The target is a ThuA-like domain-containing protein from Actinomycetes.

Target sequence: MTHTHPQTQSAVSSTSAPAPRLPRTALLHTASGYQLSALADPALTPHQIETVYLPDLEPGGLDAFDIVIVADREHPGLLARRAADIWAVAERGGVLVIFGENAAHEWVPGITWEARPTNFWWWRTGEDHGMRIRNLDDQVWPYFTKRAMIWHHHGIFQPPVGAIPLVTVEENGVEVGATTYIDRVSTPGEIFMTTMDPVFHHGAGFMPGATQLLCQTLRWAEDRAIARIASGQLAP

Starting nanobody binder, numbered sequentially along the chain: QVQLVESGGALVQPGGSLRLSCAASGFTFPPIGARWYRQAPGKEREWVAGMSLLNGKPSYEDSVKGRFTISRDDARNTVYLQMNSLKPEDTAVYYCNVQSLNSYWGQGTQVTVSS

Predicted complex (target, then binder):
């Protein structure tokens, strides 16, 4: 039997508000070697990640979670079959994180994605990789470093109207799309979307920016879910 | 069906020691990680220690480093938490969490440190 909720006692005196309950975090995976290696890393244990094996996931199987993390490089057909359950976390005011290489445009409403050649070598050549940090006043930025947000990617999104791009790509002086954005308009919740694949690169062992992105995203999502529970945007 | 059975919780005096056990059974895929959490009355559940079951590498919350040791016995499918130099603030229900393809929680075992 699963103990799923750390719960702050609400028997606190009438002169103070009870502490909010802690959010539950599911990380959806398909048991690739790099996903298992990343999940087994004890550096991630403070984030209280519960593993959810996507092939085993039944309808309603995410209902108890406040944060859903979709690991990168999953099977798009399996994601599509459970898209309603994945999306539902955001619909109920929670936090949804979608990492890259998931064909998200096939199962996430309101976006397009276009492949781009991956530039693995811009850090060596000194060439302009075209990536641009945007919206630095957004509340997300205290959680993220430039190193976490700027490394290689495989494509770009056209985000939903009203979403907040965090990293955009320029080609020949023209903004062509975003590698990372936050969507606070499509649902009552928060959706962090990126084309980058930090679980793969963290699990593969040598990509410090990928490790930073993974850990920083987890910390951001936890704090956002806590705040949303406290404000009533996410059920107590 | 997966089962996690925690044991070893007791009442001990400050400075004492306990070893908690988390016996795991029913996994069709080998576990990849194990964690110990604790929850004191009126407080949030907190992570205490974790271990990769792929490479044996442990990690610890700062307040328990040097006092607590997570370990495993693969032959018995059991994870342990050796708790030394116990303090009143270690009083809590301790929970085992085991990650396989899905994550599972034990029922908890009560540790009370009191004179």
């Amino acid at each position: 039997m699963t103990h799923t909720h750390p719960q702050t006692q609400s028997a606190v005196s009438s002169t103070s508000a009870p502490a909010p309950r802690l959010p539950r975090t599911a990380l959806l995976h398909t048991a690739s070697g790099y996903q298992l290696s990343a999940l087994a890393d004890p550096a991630l244990t403070p984030h209280q990640i519960e593993t959810v094996y996507l092939p085993d996931l039944e309808p309603g199987g995410l209902d108890a979670f406040d944060i859903v993390i979709v690991a990168d490089r999953e099977h798009p057909g399996l994601l599509a079959r459970r898209a309603a359950d994945i999306w539902a976390v955001a619909e109920r005011g929670g936090v949804l994180v979608i990492f890259g290489e998931n064909a998200a445009h096939e199962w996430v409403p309101g976006i397009t994605w276009e492949a781009r050649p991956t530039n693995f070598w811009w850090w060596r050549t000194g060439e302009d990789h075209g990536m641009r940090i945007r919206n630095l006043d957004d509340q997300v930025w205290p959680y993220f470093t430039k190193r976490a947000m700027i490394w290689h990617h495989h494509g770009i999104f056209q985000p939903p109207v009203g979403a907040i791009p965090l990293v955009t790509v320029e080609e020949n002086g023209v903004e062509v799309g975003a590698t990372t954005y936050i969507d606070r308009v499509s649902t009552p919740g928060e959706i962090f979307m990126t084309t980058m694949d930090p679980v793969f690169h963290h699990g593969a062992g040598f990509m410090p920016g990928a490790t930073q992105l993974l850990c920083q995203t987890l910390r951001w999502a936890e704090d956002r879910a806590i705040a949303r529970i406290a404000s009533g945007q996410l059920a107590p | 069906q997966v089962q996690l059975v925690e044991s070893g919780g007791a009442l001990v005096q400050p400075g004492g020691s306990l070893r908690l056990s988390c016996a795991a059974s029913g996994f069709t895929f080998p576990p990849i990680g194990a964690r110990w959490y604790r929850q004191a009355p009126g407080k949030e559940r907190e992570w205490v220690a974790g271990m990769s079951l792929l490479n044996g590498k442990p990690s610890y919350e700062d307040s328990v480093k040097g006092r607590f040791t997570i370990s495993r016995d693969d032959a018995r499918n059991t994870v342990y938490l050796q708790m030394n130099s116990l303090k009143p603030e270690d009083t809590a229900v301790y929970y085992c969490n085991v990650q396989s393809l899905n994550s599972y929680w034990g029922q908890g075992t009560q540790v009370t440190v009191s004179s």

All structures and binding effects here are computed rather than measured, and they may be mistaken.

Problem: Indicate whether P58F, in the binder's CDR2, is predicted to raise, lower, or preserve binding to the target.

Solution: It raises predicted binding, and the variant becomes the running best. Pro58 has no stable contact, while Phe58 just grazes target Pro42. Binder Ile32 gains packing on target Ala40, and binder Ser52 loses its hydrogen bond to that residue's backbone. These small changes do not clearly explain the gain.

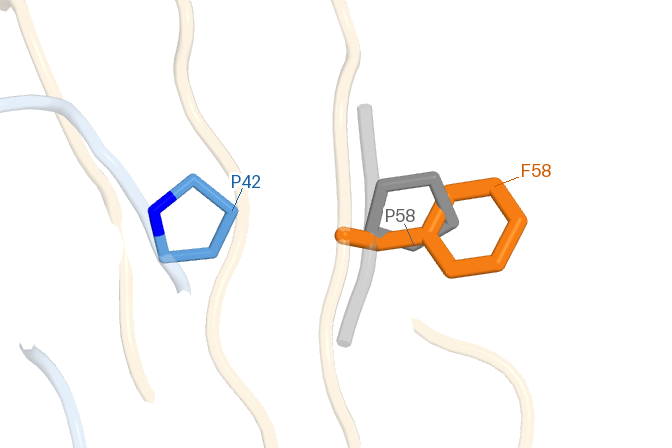
P58F beside target Pro42, with the old side chain gray, the new one orange and the target blue. Dashes in these pictures mark polar contacts in a single prediction; the description keeps to bonds found in a majority of the models.

Problem: Would the G33Q variant, changed in CDR1, outcompete the running best for the target?

Solution: No, it is predicted to lose by a wide margin. Where Gly33 makes no lasting contact, Gln33 hydrogen-bonds to the backbone of target Leu39 and Ala40 and rests against Thr45. Binder Ser52 also regains its bond to target Ala40. However, binder Ile32 comes away from target Leu36 and Ala40, so the new polar contacts may not repay the lost hydrophobic packing in this setting.

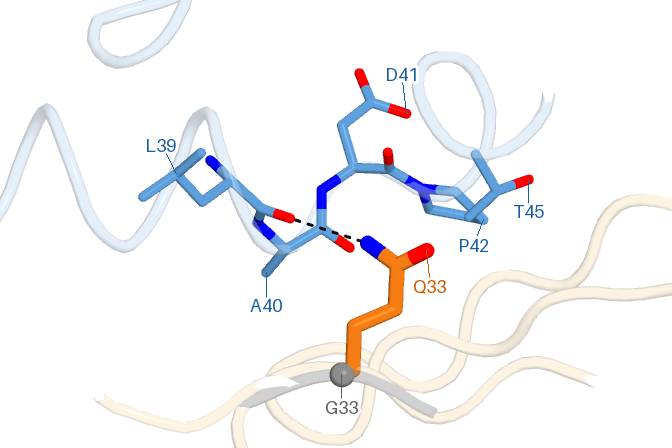
G33Q with target Leu39, Ala40 and Thr45.

Problem: Determine whether the R35Y variant, also changed in CDR1, retains, exceeds, or falls short of the predicted binding of the running best.

Solution: It falls far short in the prediction. Arginine and tyrosine both lie against target Thr45, so the ring adds no new partner. Binder Ile32 loses its packing on target Leu36 and Ala40, which may contribute to the drop, and binder Ser52 trades packing on Ala40 for a hydrogen bond to its backbone.

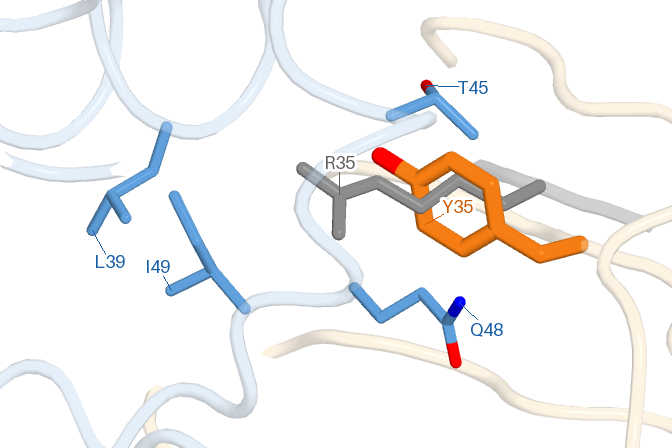
R35Y with target Leu39, Thr45, Gln48 and Ile49.

Problem: The budget covers only variants that improve predicted binding. Does K57D, in CDR2, qualify?

Solution: It qualifies; predicted binding goes up, and K57D joins P58F in the running best. Lysine and aspartate both sit against target Pro42, so the contacts do not explain the result. The swap shortens the side chain and reverses its charge, and either change could matter.

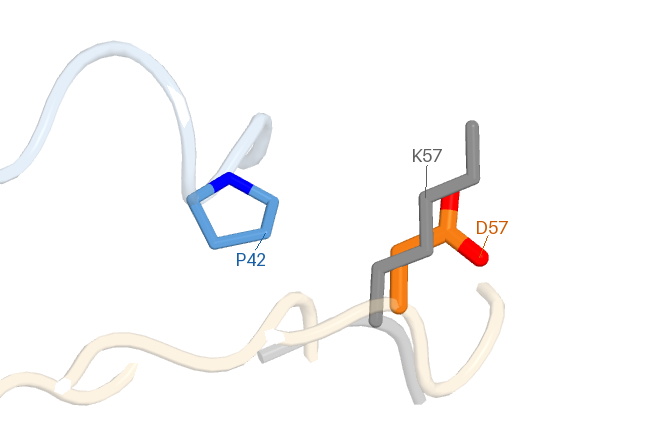
K57D beside target Pro42.

Problem: How is modelled binding affected by R35Y now that the binder carries Asp57?

Solution: Negatively, and again by a lot. In this running best, Arg35 hydrogen-bonds to the backbone of target Leu39 and Asp41 as well as touching Thr45. Tyr35 keeps only the Thr45 contact, and binder Tyr37 loses its own packing on that residue. Arginine is a good donor to backbone carbonyls, and removing it with no replacement donor probably hurts.

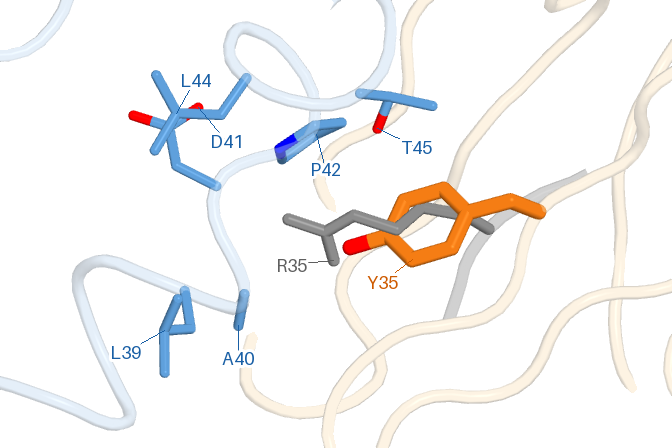
R35Y with target Leu39, Asp41 and Thr45 among the surrounding residues.

Problem: Indicate whether G33Q, R35Y and F58P together are predicted to raise, lower, or preserve binding.

Solution: They raise predicted binding. The new running best carries Gln33, Tyr35 and Asp57, with the original proline back at 58.

The binder shifts on the target. Gln33, replacing a glycine with no lasting contact, hydrogen-bonds to target Thr45 and to the backbone of Leu39, Ala40 and Asp41, covering the stretch that binder Arg35 held. Tyr35 instead lies against target Gln48 and Ile49 and bonds to the Ile49 backbone. Pro58 gives up the light touch on target Pro42.

In the binder's framework, Tyr37 moves its hydrogen bond from target Thr45 to Gln48, Glu44 meets target Arg21, and Arg45 comes near the like-charged target Arg24. Binder Ile32 leaves target Leu36.

G33Q and R35Y each fare badly alone, which suggests that they cooperate: glutamine takes over the donor role, and tyrosine settles on the neighbouring stretch. This step cannot separate their effect from that of restoring Pro58.

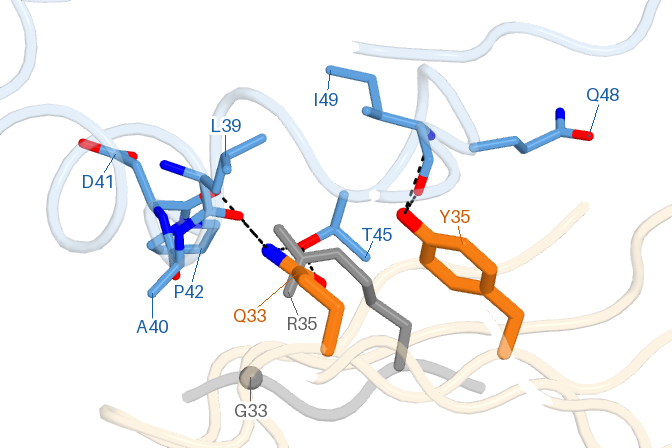
R35Y and G33Q with target Leu39, Ala40, Asp41, Thr45, Gln48 and Ile49.

Problem: Would the D57T variant outcompete the running best for the target?

Solution: Plausibly not; they look evenly matched in the prediction, and Asp57 stays. Threonine leans on target Pro42 just as aspartate does. Since a neutral residue serves about as well, a negative charge seems unnecessary here.

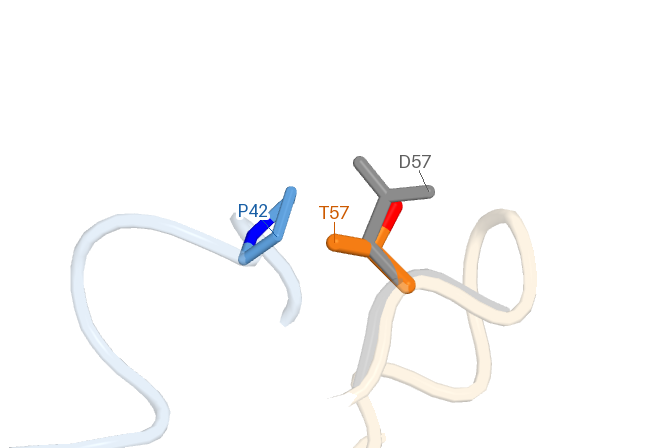
D57T beside target Pro42.

Problem: Determine whether the N102W variant, changed in CDR3, retains, exceeds, or falls short of the predicted binding of the running best.

Solution: Its predicted binding falls far short. Asn102 hydrogen-bonds to target Asp56 and the backbone of Tyr53. Tryptophan keeps the main-chain bond to target Thr51 but replaces the others with packing on Val52, Tyr53, Asp56 and Leu57. Binder Leu101 also loses its bond to target Thr51, and binder Tyr35 and Trp47 lose packing on target Ile49 and Pro46, respectively. This spot appears to favor a small polar amide over a broad ring.

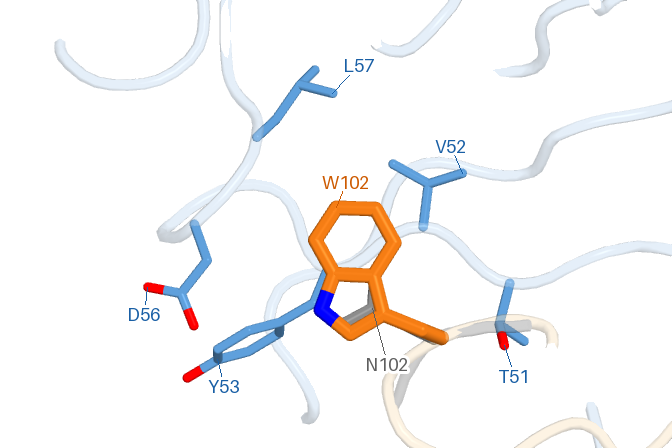
N102W with target Thr51, Val52, Tyr53, Asp56 and Leu57.

Problem: Only variants with better predicted binding fit the budget. Does the combination of G50K in CDR2 with N97I and L101A in CDR3 qualify?

Solution: It doesn't; predicted binding goes down sharply. In the running best, Gly50 brushes target Thr45 and Asn97 brushes target Glu50. Binder Leu101 nestles against target His29 and Tyr53, while its backbone bonds to both and to Thr51. The variant cannot be placed reliably on the target, so its contacts are unknown and no single swap can be blamed.

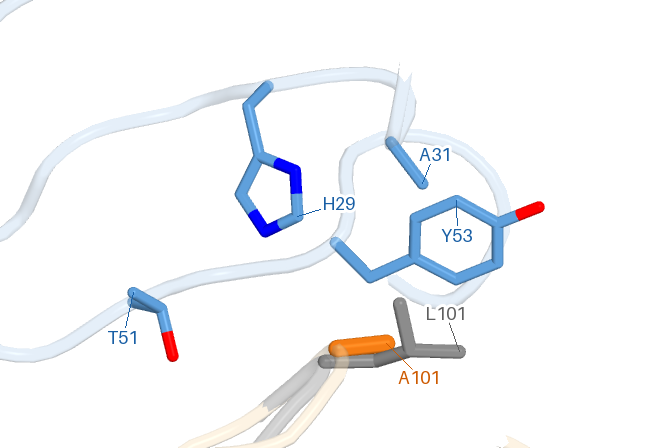
L101A with target His29, Ala31, Thr51 and Tyr53.

Problem: How is computed binding affected by Q99Y, L101W and S103N, all in CDR3?

Solution: Very negatively. Binder Gln99 and Ser103 lie against target Glu50 and hydrogen-bond to Thr51, and the backbones of binder Leu101 and Ser103 pair with that target strand. The variant has no dependable pose. Larger side chains may crowd this close pairing, though their separate effects are unknown.

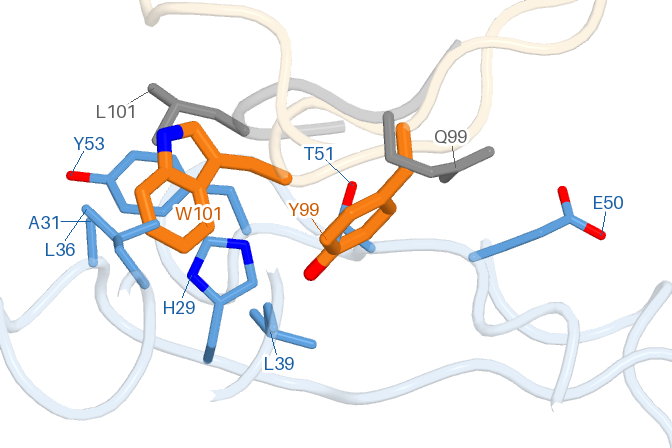
L101W and Q99Y, laid onto the earlier design's pose, with target His29, Glu50, Thr51 and Tyr53.

Problem: Indicate whether Y35D, S52N and L101I, one in each CDR, are together predicted to raise, lower, or preserve binding.

Solution: They lower predicted binding greatly. In the running best, Tyr35 bonds to the backbone of target Ile49, Ser52 bonds to that of target Ala40, and Leu101 rests on target His29 and Tyr53. The variant's placement is too uncertain to give new contacts. Disturbing several anchors at once may be the cause, but this step isolates none of them.

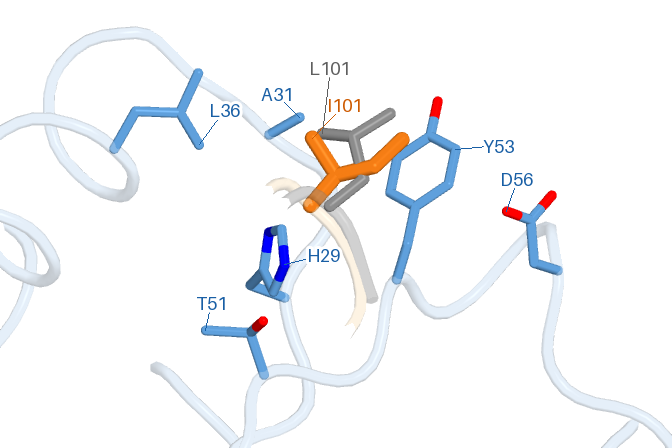
L101I with target His29, Thr51 and Tyr53 among its neighbours.

Problem: Would the G50R variant outcompete the running best for the target?

Solution: No, it is expected to lose heavily. Gly50 only skims target Thr45, and no trustworthy pose emerges with arginine. There may be no room here for a long, positive side chain, which would also fit the earlier variant containing G50K.

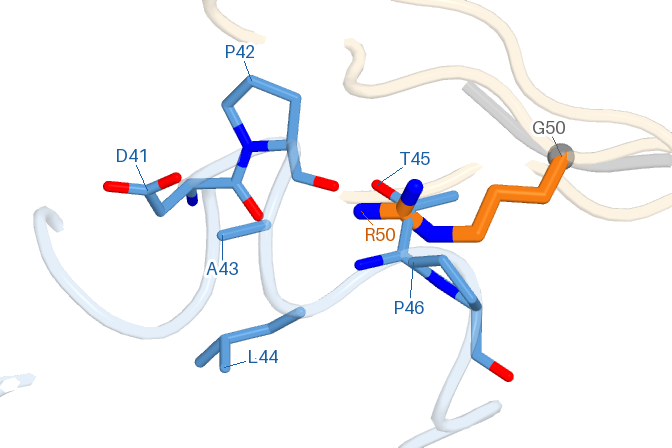
G50R, laid onto the earlier design's pose, with target residues Asp41 through Pro46.

Problem: Determine whether the S52M variant, changed in CDR2, retains, exceeds, or falls short of the predicted binding of the running best.

Solution: It is predicted to fall short by a large margin. Ser52 hydrogen-bonds to the backbone of target Ala40 and touches Pro42. Methionine spreads over target Ala40, Asp41 and Pro42 without that bond. Binder Gln33 also loses its bonds to target Ala40, Asp41 and Thr45, suggesting that the added bulk disrupts the adjacent polar network.

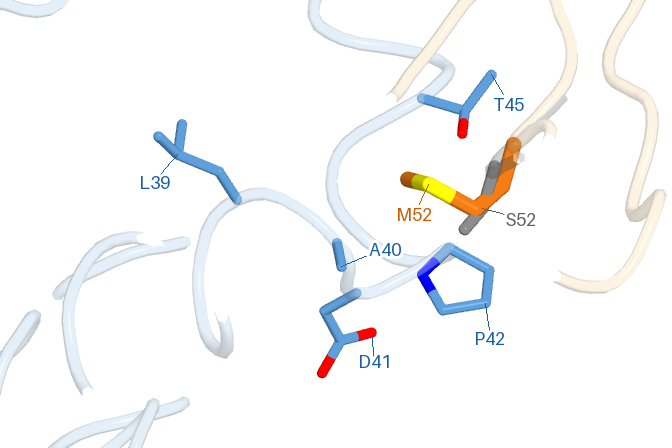
S52M with target Ala40, Asp41, Pro42 and Thr45.

Problem: With a budget only for predicted gains in binding, does S52N alone qualify?

Solution: It doesn't; predicted binding drops steeply. Asparagine keeps serine's bond to target Ala40 and its contact with Pro42. Yet binder Gln33 loses its bonds to the backbone of target Ala40 and Asp41, and binder Tyr35 loses packing on target Ile49. Both replacements for Ser52 are larger and both disturb Gln33, so small size probably matters here.

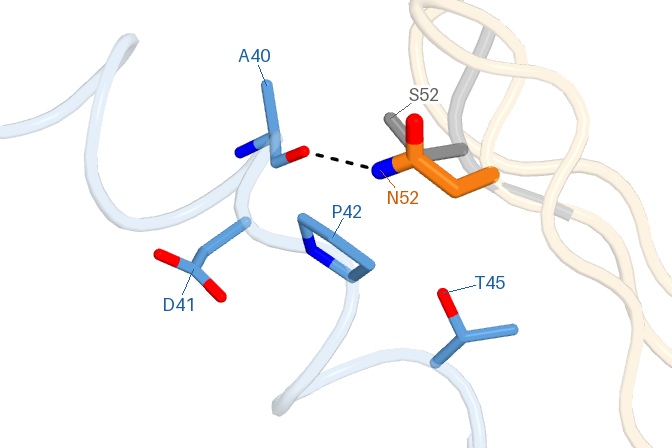
S52N with target Ala40, Asp41, Pro42 and Thr45.

Problem: How is predicted binding affected by D57N?

Solution: It isn't, really, and the running best keeps Asp57. Asparagine makes the same contact with target Pro42. Aspartate, threonine and asparagine all perform alike, so the earlier gain from K57D may come from removing lysine's length or positive charge.

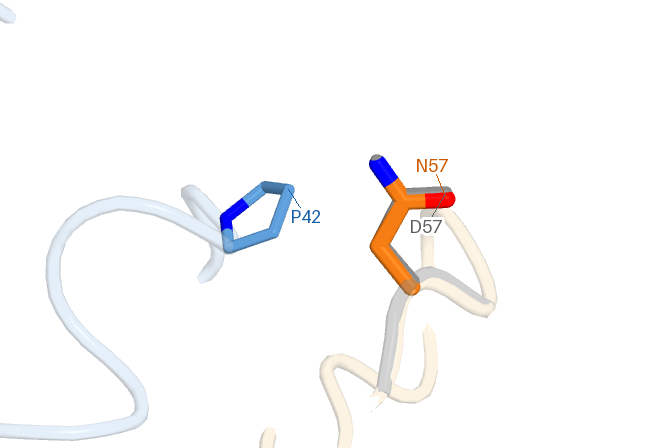
D57N beside target Pro42.

Problem: Indicate whether Y35V is predicted to raise, lower, or preserve binding to the target.

Solution: It lowers predicted binding severely. Tyr35 reaches target Gln48 and Ile49 and bonds to the Ile49 backbone, whereas valine meets only target Thr45. Among other rearrangements, binder Tyr37 exchanges its hydrogen bond to target Gln48 for simple packing. Valine probably lacks both the reach and the hydroxyl that this pose uses.

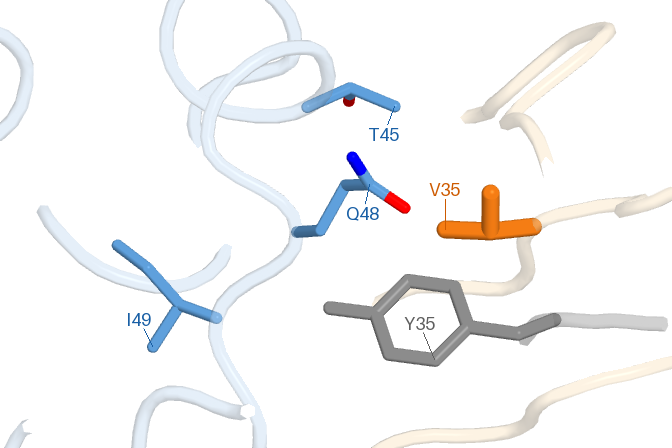
Y35V with target Thr45, Gln48 and Ile49.

The best design overall comes from the sixth step. It differs from the start by G33Q, R35Y and K57D, and is predicted to bind far better, with a confidently modelled interface.

Final sequence: QVQLVESGGALVQPGGSLRLSCAASGFTFPPIQAYWYRQAPGKEREWVAGMSLLNGDPSYEDSVKGRFTISRDDARNTVYLQMNSLKPEDTAVYYCNVQSLNSYWGQGTQVTVSS

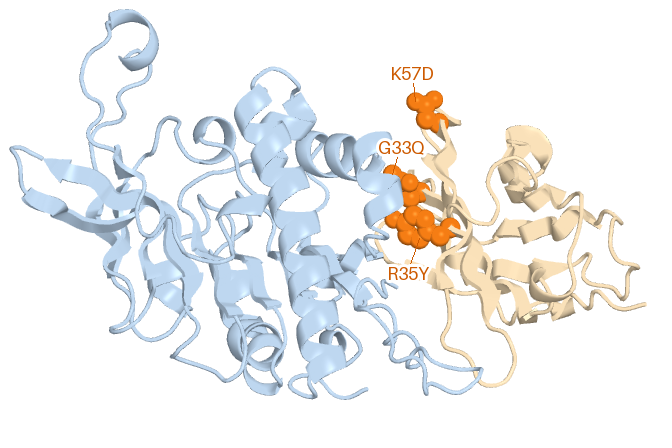
The final complex, with the target pale blue, the binder pale orange and the side chains that differ from the start as orange spheres.

The predictions favor a binder that hydrogen-bonds to this target's exposed backbone. In CDR1, that means Gln33 on target Leu39 through Asp41, together with Tyr35 reaching target Gln48 and Ile49, a pair seen only alongside binder Pro58. Hydrophobic Phe29 and Ile32 in the same loop cover target Leu36, Leu39 and Ala40. In CDR2, the predictions favor small residues, Gly50 and Ser52, while position 57 accepts short polar side chains against target Pro42.

In CDR3, they favor keeping Gln99 through Ser103 along the target strand from Glu50 to Tyr53, with leucine at 101 and a compact amide at 102 for target Asp56. Of these CDR3 positions, only 102 is tested alone. The changes to avoid are added bulk at binder positions 50, 52 and 102, a short side chain such as valine at 35, and introducing Gln33 or Tyr35 without the other.